# Reshaping a nanobody against a Nannocystis hemerythrin domain-containing protein

The surface covered by this nanobody was a mostly helical patch on a hemerythrin domain-containing protein from Nannocystis. Two stretches of the target chain met there, placing hydrophobic side chains among charged and polar ones.

Target sequence: MASIVDHLREEHERLRHSVRCLYSIAAGVDPQQQFYQLLCQYTAYARAEERILYSYMLHVRHLRERAVQGLEEHEQLDALFCRAEQTPCGCARWNATVRQLCERMSRHLREEERSLFELARTALTGQEAAGLGICFVAERTRVYRDLVHLKETTGPNPR

Starting nanobody: QVQLQESGGGLVQPGGSLRLSCAASGSTSSIIWMGWYRQVPGKERELVATILILDVTIFADSARGRFTISRGNAKNTVYLQMNNLKPEDTAVYYCWSIESRYKLVDTWGQGTQVTVSS

A model of the two together, with the target as the first chain:
């Protein structure tokens, strides 16, 4: 049975793929659509990770500090996404913000893989880790669906 | 705003059983976790048991095997069934919840005393 760490690894790989697509800015690639895809994937991931894993860790003394660090890293990423949304797509400022966002995202993912995953693995029984994994997938799916539904009902952002 | 109301505490002999209940009211649709913590005077509150969405449960080592946690038909009520109680289970038991609305916001009940007399 897949654990929450297994699901987070899978999500990290999907996020890395989206970061690579956006960061390369290849000819013929729609940067606005790639940015929106990353925003939805990240938001669903971050909210689910906070709600399912970090919330548990905040209530376990030796895990609390790592959860606080993760929440702070998510706040920084949230702010970069917000700043990019407020900037015309494709301009020099937007490109710089997206580069910073992608670099910060990549660092965040690496830090979790090096520290958070081992702490979670040692703190949870196999059954607990599998149960949290199911909850993480459910919450991420719910948040992602709501984000995409909202976009479908309101249409693309105006130019 | 979520509000939590505990009931079911009391005095019980060692080896006995007790069932705690916690009813949530108010803006309950965003609750992710509900559960029970306990506190012995002079010590930090410690987790006893929690129940997450899809009825996934986590127990402290001291509770595993002896306690069960379940959700009522209305979903806004959580029960802690405590069996084979021991004197070291004596504490104030707090209902607790976490919501997903904004940043993680936790809410605590007023507490209910459980006393296991030797």
């Amino acid at each position: 049975m897949a654990s929450i760490v297994d699901h987070l690894r899978e999500e990290h790989e999907r996020l890395r793929h989206s970061v690579r697509c956006l960061y390369s800015i290849a000819a013929g690639v729609d940067p606005q659509q790639q940015f929106y895809q990353l925003l939805c994937q990240y938001t669903a991931y971050a909210r689910a990770e906070e709600r399912i894993l970090y919330s548990y860790m905040l209530h376990v003394r030796h895990l609390r500090e790592r959860a606080v660090q993760g929440l702070e890293e998510h706040e920084q990423l949230d702010a970069l996404f917000c700043r990019a949304e407020q900037t015309p797509c494709g301009c020099a400022r937007w490109n710089a913000t997206v580069r910073q966002l992608c670099e910060r995202m990549s660092r965040h993912l690496r830090e979790e893989e090096r520290s958070l995953f081992e702490l979670a693995r040692t703190a949870l029984t196999g059954q607990e880790a599998a149960g949290l994994g199911i909850c993480f997938v459910a919450e991420r799916t719910r948040v992602y669906r709501d984000l995409v539904h909202l976009k479908e009902t309101t249409g693309p952002n105006p130019r | 705003q979520v509000q939590l109301q505990e009931s079911g505490g009391g005095l019980v002999q060692p080896g006995g059983s007790l069932r705690l209940s916690c009813a949530a009211s108010g803006s309950t649709s965003s609750i992710i976790w509900m559960g029970w913590y306990r506190q012995v005077p002079g010590k930090e509150r410690e987790l006893v048991a929690t129940i997450l969405i899809l009825d996934v449960t986590i127990f402290a080592d001291s509770a595993r095997g002896r306690f069960t946690i379940s959700r009522g038909n209305a979903k806004n009520t959580v029960y802690l069934q405590m069996n084979n109680l021991k004197p070291e289970d004596t504490a104030v038991y707090y209902c607790w919840s976490i919501e997903s609305r904004y940043k993680l916001v936790d809410t605590w009940g007023q507490g209910t005393q459980v006393t296991v007399s030797s």

Every effect described here rested on how a structure prediction rated the interface, so structures and outcomes alike were computed rather than measured. Residues were numbered sequentially along each chain, without an antibody numbering scheme.

At the start, the binder's CDR2 lay against target residues including L132 and C135, while CDR1 and CDR3 met the target's R51 and S55. Each variant was made from the current lead, the best design up to that point, and compared with it.

## L54Y and S100G

Binder L54, in CDR2, only grazed the target's I134 and A138. S100, in CDR3, rested against target R51 and hydrogen-bonded to it through the backbone.

With tyrosine and glycine in their places, the variant came out ahead in the prediction and became the current lead. Y54 packed against target C135 and A138 and hydrogen-bonded to E139, while G100 kept just the backbone bond and binder I53 left C135. The longer, hydroxyl-tipped side chain may have helped, but neither substitution was tested alone.

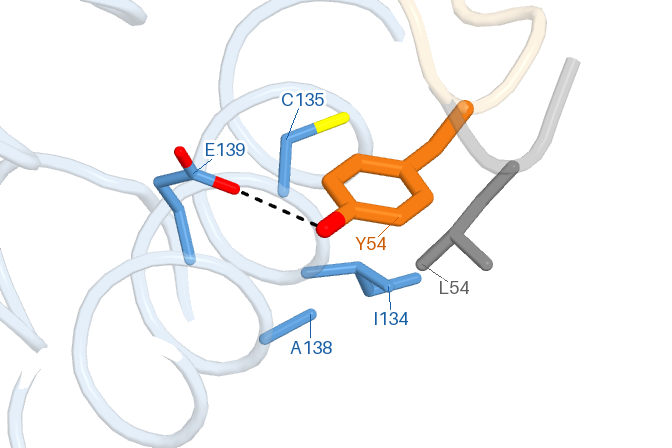
L54Y, with the old side chain in gray, the new one in orange and target I134, C135, A138 and E139 in blue. Throughout, dashed lines are the polar contacts of just the one model drawn; the description keeps to bonds found in a majority of the models.

## T57L

Leucine replaced the CDR2 residue T57, which lay at the fringe of target E128. This variant was expected to be a weaker binder. L57 had the same marginal contact, so the contacts did not explain the loss.

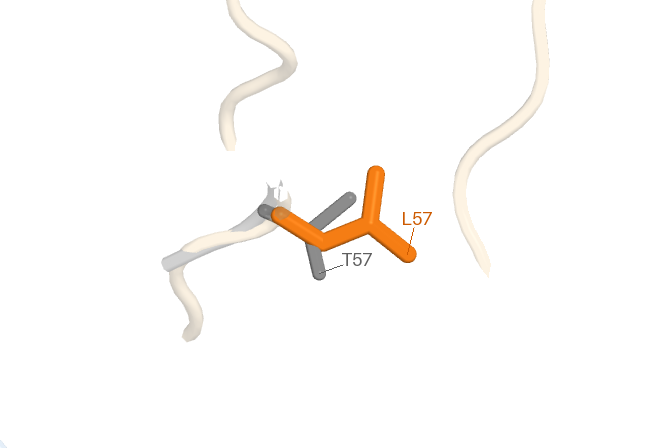
T57L, with no target residue near enough to be drawn.

## Y54G and T57P

Glycine replaced binder Y54, which touched target C135, A138 and E139, and proline replaced T57, near target E128. The pair fell far behind in the prediction, and the nanobody could not be placed reliably. Glycine frees a backbone and proline constrains it, so a distorted CDR2 may have compounded the loss of the ring.

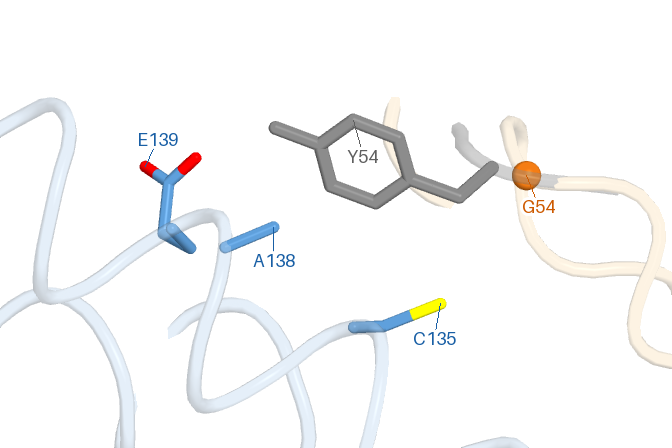
Y54G beside target C135, A138 and E139.

## Y54H

Binder Y54, with its hydrogen bond to target E139, was exchanged for histidine. The prediction put this variant behind the current lead. H54 still lay against target C135 and A138 but lacked the bond to E139, while binder W96 gained one to target H59. A smaller, more polar ring probably suited this partly hydrophobic patch less well.

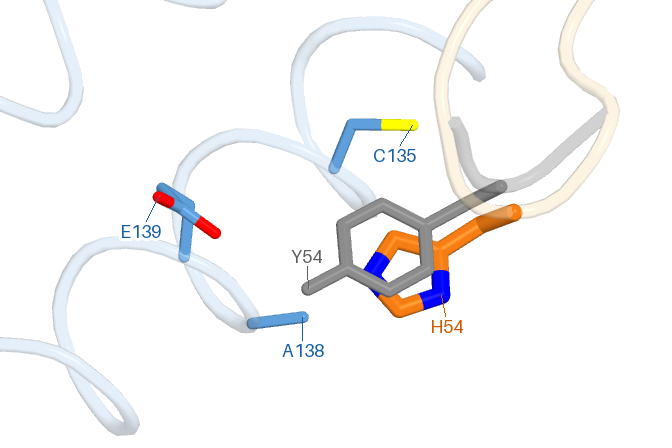
Y54H with target C135, A138 and E139.

## Y54K and I58H

This variant put lysine at binder position 54, over target C135, and histidine in place of I58, a CDR2 residue nestled against target Y56, E128 and L132. It was expected to be a much weaker binder, and no dependable arrangement of the complex emerged. Making two packing residues more polar may have cost more than any attraction between lysine and target E139 could repay.

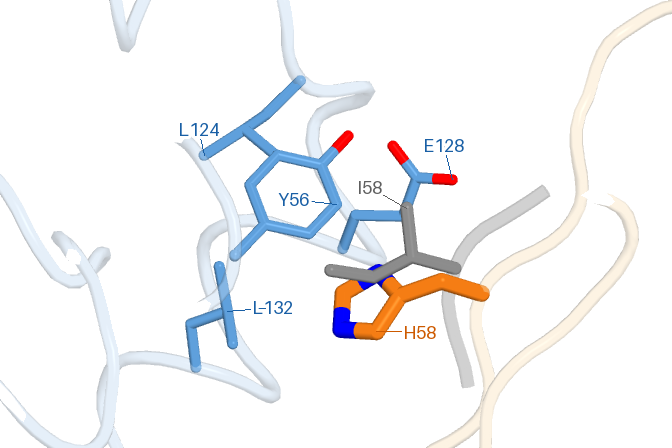
I58H among target Y56, L124, E128 and L132.

## I32L and Y54L

Binder I32, a CDR1 residue resting on target R51, became leucine, as did Y54, the partner of target C135, A138 and E139. The variant came out about level in the prediction, and the current lead stayed.

L32 still touched R51, and L54 retained only C135. Binder W33 picked up target I52, while I98 lost target H59. Leucine therefore seemed a workable occupant of position 54, hinting that S100G had contributed to the earlier gain, although I32L could have masked a loss.

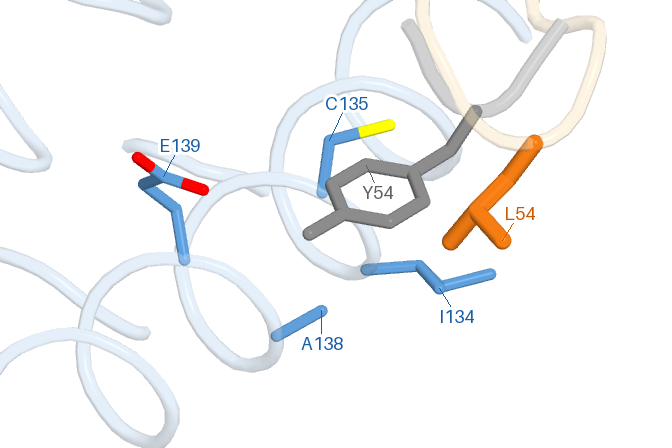
Y54L near target I134, C135, A138 and E139.

## Y54S

Serine replaced binder Y54, keeping a hydroxyl but removing the ring that covered target C135 and A138. A much weaker binder was predicted, with no trustworthy placement on the target. Serine was presumably too short to fill the space or carry its hydroxyl to target E139.

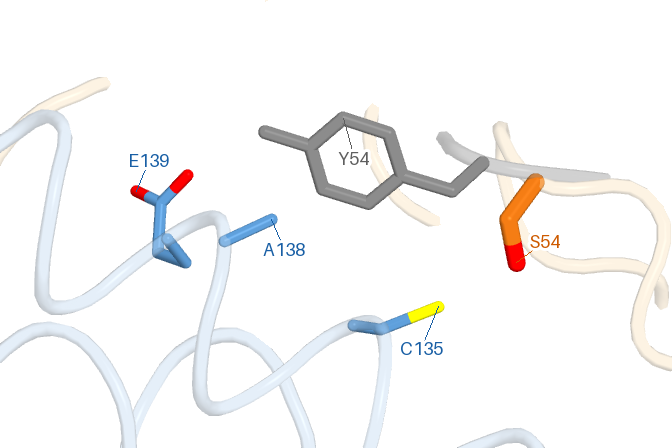
Y54S alongside target C135, A138 and E139.

## Y54G and G100S

Binder Y54 gave up the side chain that reached target C135, A138 and E139, while G100, backbone-bonded to target R51, reverted to serine. This variant came out behind in the prediction.

G54 made no lasting contact, and S100 hydrogen-bonded to R51. Binder V56 and W96 gained contacts with target L132 and H59, respectively. Lost packing at position 54 was a likely cause, though the contacts did not explain why the penalty was milder than for Y54S.

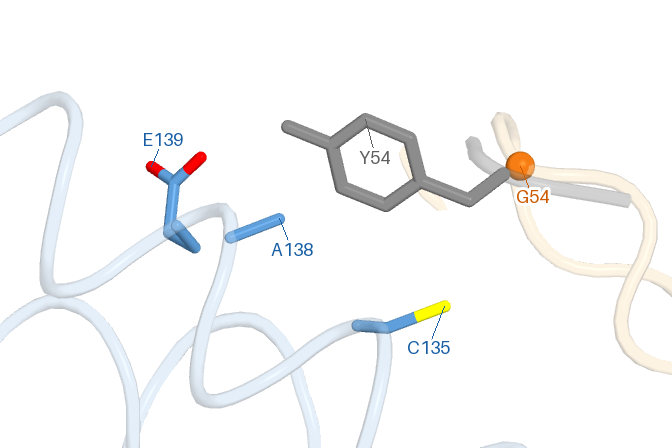
Y54G facing target C135, A138 and E139.

## T57V and L104D

Valine replaced binder T57, at the edge of target E128, and aspartate replaced L104, a CDR3 residue leaning on target S55. The prediction left this variant far behind, without a reliable binding geometry. Partly burying a carboxylate near the target's acidic E50 may have been costly, but T57V could also have contributed.

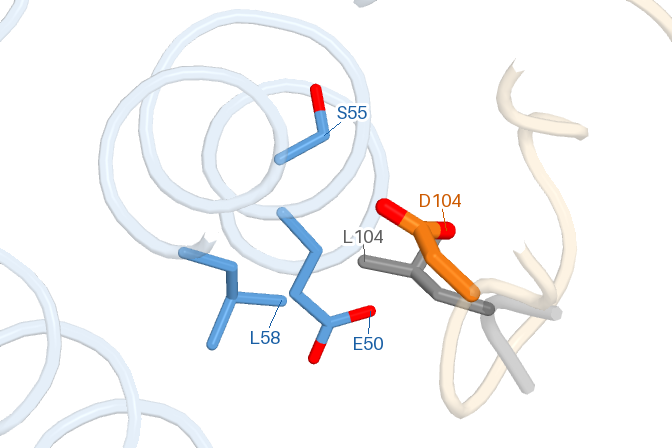
L104D with target E50, S55 and L58.

## I58N and I98T

Two binder isoleucines became polar residues: I58, against target Y56, E128 and L132, and I98 in CDR3, against target S55 and H59. The result was expected to be a far weaker binder. N58 kept Y56 and E128 but lost L132, and T98 traded its packing for a hydrogen bond to H59. That bond apparently could not make up for the lost nonpolar contact.

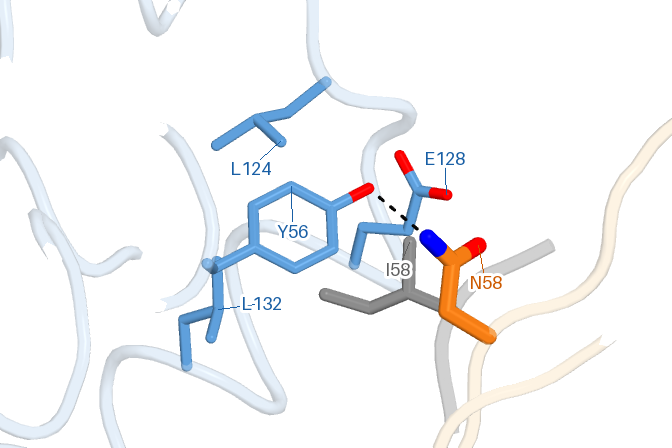
I58N amid target Y56, L124, E128 and L132.

## W33K and W96F

In CDR1, W33 hydrogen-bonded to target S55 and lay against Y56; in CDR3, W96 touched target H59. Changing them to lysine and phenylalanine put the variant far behind in the prediction. Its position on the target was too uncertain to assign contacts. The broad tryptophan rings may have helped seat the binder, although their separate roles remained unresolved.

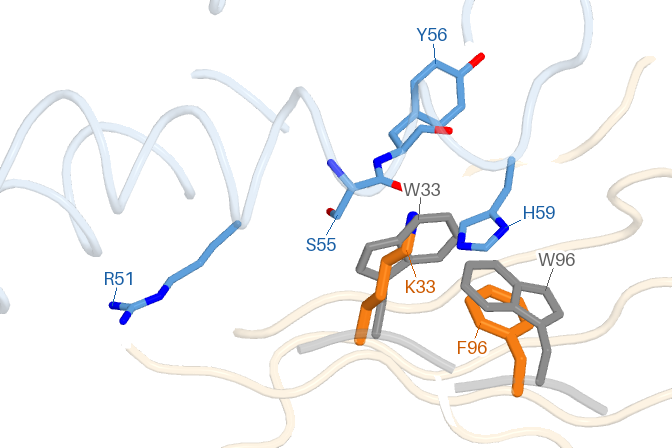
W33K and W96F with target R51, S55, Y56 and H59.

## Y54A and D106Y

Alanine replaced binder Y54, over target C135 and A138, and tyrosine replaced D106, a CDR3 residue against target H59. This combination was expected to bind much more weakly and yielded no credible docked structure. A short side chain at position 54 plausibly hurt, as serine had, and added bulk at 106 may have crowded H59.

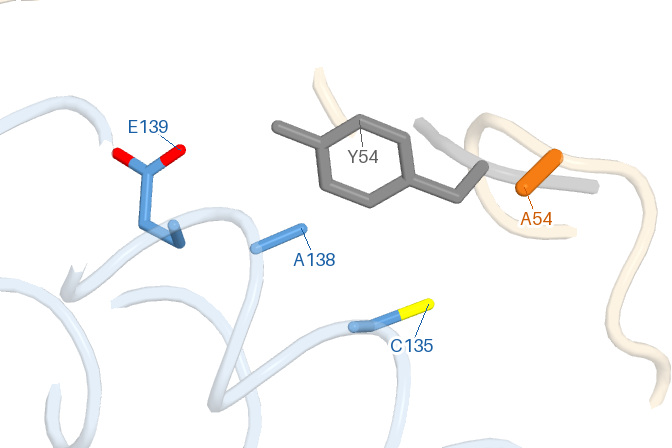
Y54A next to target C135, A138 and E139.

## I32Y

Tyrosine took the place of binder I32, which touched target R51. The prediction was essentially unchanged, and the substitution was not kept. Y32 nevertheless hydrogen-bonded to target R51, E139 and R142, and binder Y54 gained contact with target I52. The new bonds may only have repaid the cost of stripping water from those charged groups.

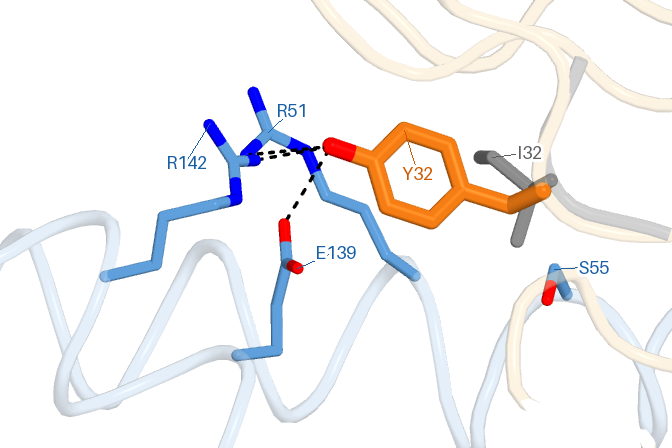
I32Y with target R51, S55, E139 and R142.

## G100D and D106S

Binder G100, which held target R51 through its backbone, became aspartate, and D106, against target H59, became serine. Expected to be a stronger binder, this variant took over as the current lead.

D100 lay along R51 and formed a salt bridge with it, while S106 only brushed H59. Binder Y54 exchanged target A138 for I52, and V56 gained target L132. Pairing opposite charges was a plausible source of the gain, but removing the charge at 106 could also have mattered.

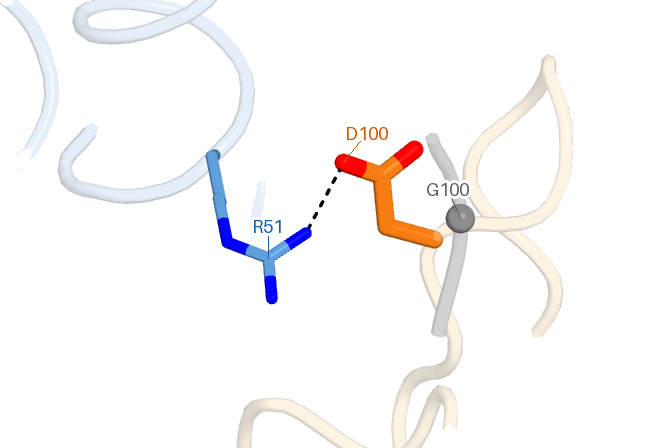
G100D beside target R51.

## L52N

Asparagine replaced L52, a CDR2 residue packed against the target's I52 and C135. The variant came out far ahead in the prediction and became the current lead.

N52 made only glancing contact with target L132 and C135. At target H59, binder W108 gained a contact and I98 lost one. These changes did not readily explain so large a gain. Asparagine may have relieved crowding or favored a better loop shape.

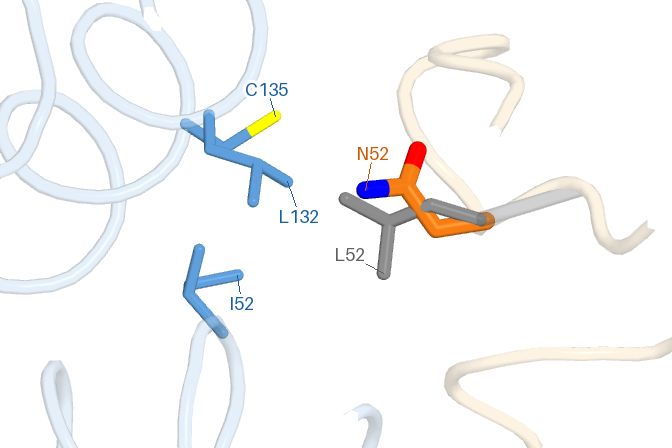
L52N near target I52, L132 and C135.

## Y54F and L104F

In the current lead, binder Y54 touched target I52, C135 and A138 and hydrogen-bonded to E139, while L104 touched target S55, L58 and L71. Phenylalanine at both positions left the prediction about even, and neither substitution was carried forward.

F54 kept I52 and C135, while F104 lost L71 but added target E50 and R51. Several other contacts shifted around target S55, Y56 and H59. Hydrophobic bulk seemed sufficient at both positions, though opposing effects could have cancelled.

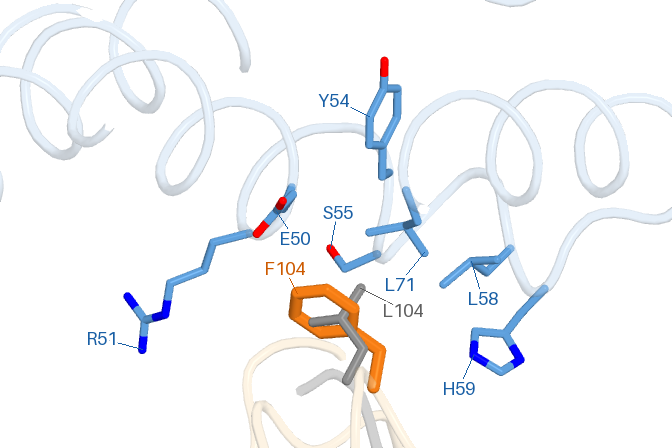
L104F among the target's E50, R51, Y54, S55, L58, H59 and L71.

## Y54P and S106D

Proline replaced binder Y54, which spanned target I52, C135, A138 and E139, and aspartate replaced S106, by now hydrogen-bonded to target H59. The variant trailed far behind in the prediction.

P54 retained only C135, and D106 had no persistent partner. Binder V56, D100 and L104 also lost packing, against target C135, R51 and L71 respectively. Losses across both loops suggested that the whole interface had loosened.

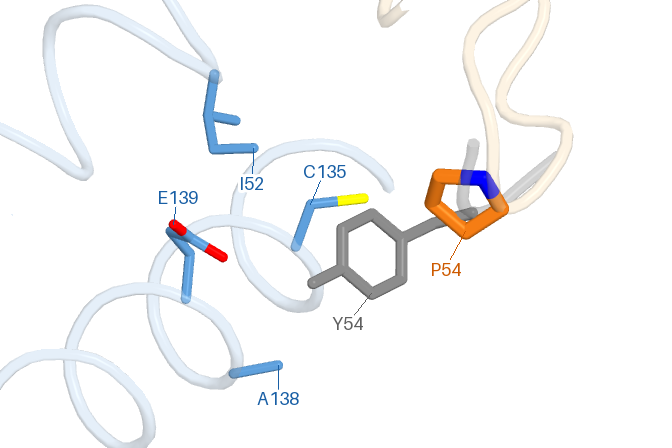
Y54P with target I52, C135, A138 and E139.

## The final design and what the target wanted

The best design was the lead that emerged from L52N. It differed from the start by L52N, L54Y, S100D and D106S and was expected to be a much stronger binder, with a confidently predicted interface.

Final nanobody: QVQLQESGGGLVQPGGSLRLSCAASGSTSSIIWMGWYRQVPGKERELVATINIYDVTIFADSARGRFTISRGNAKNTVYLQMNNLKPEDTAVYYCWSIEDRYKLVSTWGQGTQVTVSS

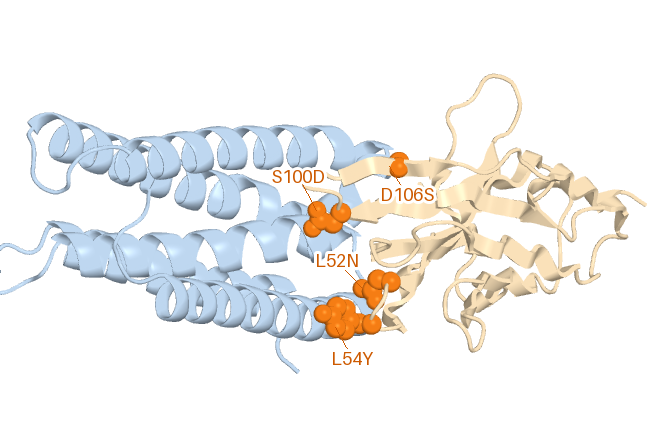
The final complex, with the target in pale blue, the binder in pale orange and side chains that differ from the start as orange spheres.

In CDR2, the predictions favored asparagine over leucine at binder position 52, the only gain traced to a single substitution. At 54 they favored a large, mostly hydrophobic side chain over target C135: tyrosine also reached E139, while leucine and phenylalanine were tolerated in paired substitutions. In CDR3 they favored aspartate at 100, facing target R51, together with serine at 106, beside target H59.

Binder W33, I58, W96, I98 and L104 supplied much of the remaining modelled packing, and the framework's E44 and R64 formed salt bridges with target R61 and E128. Extra hydrogen bonds from binder position 32 brought no clear benefit. The predictions argued against small residues or histidine at 54, leucine at 57, and combinations that put proline into CDR2 or polar side chains at 33, 58, 98 or 104.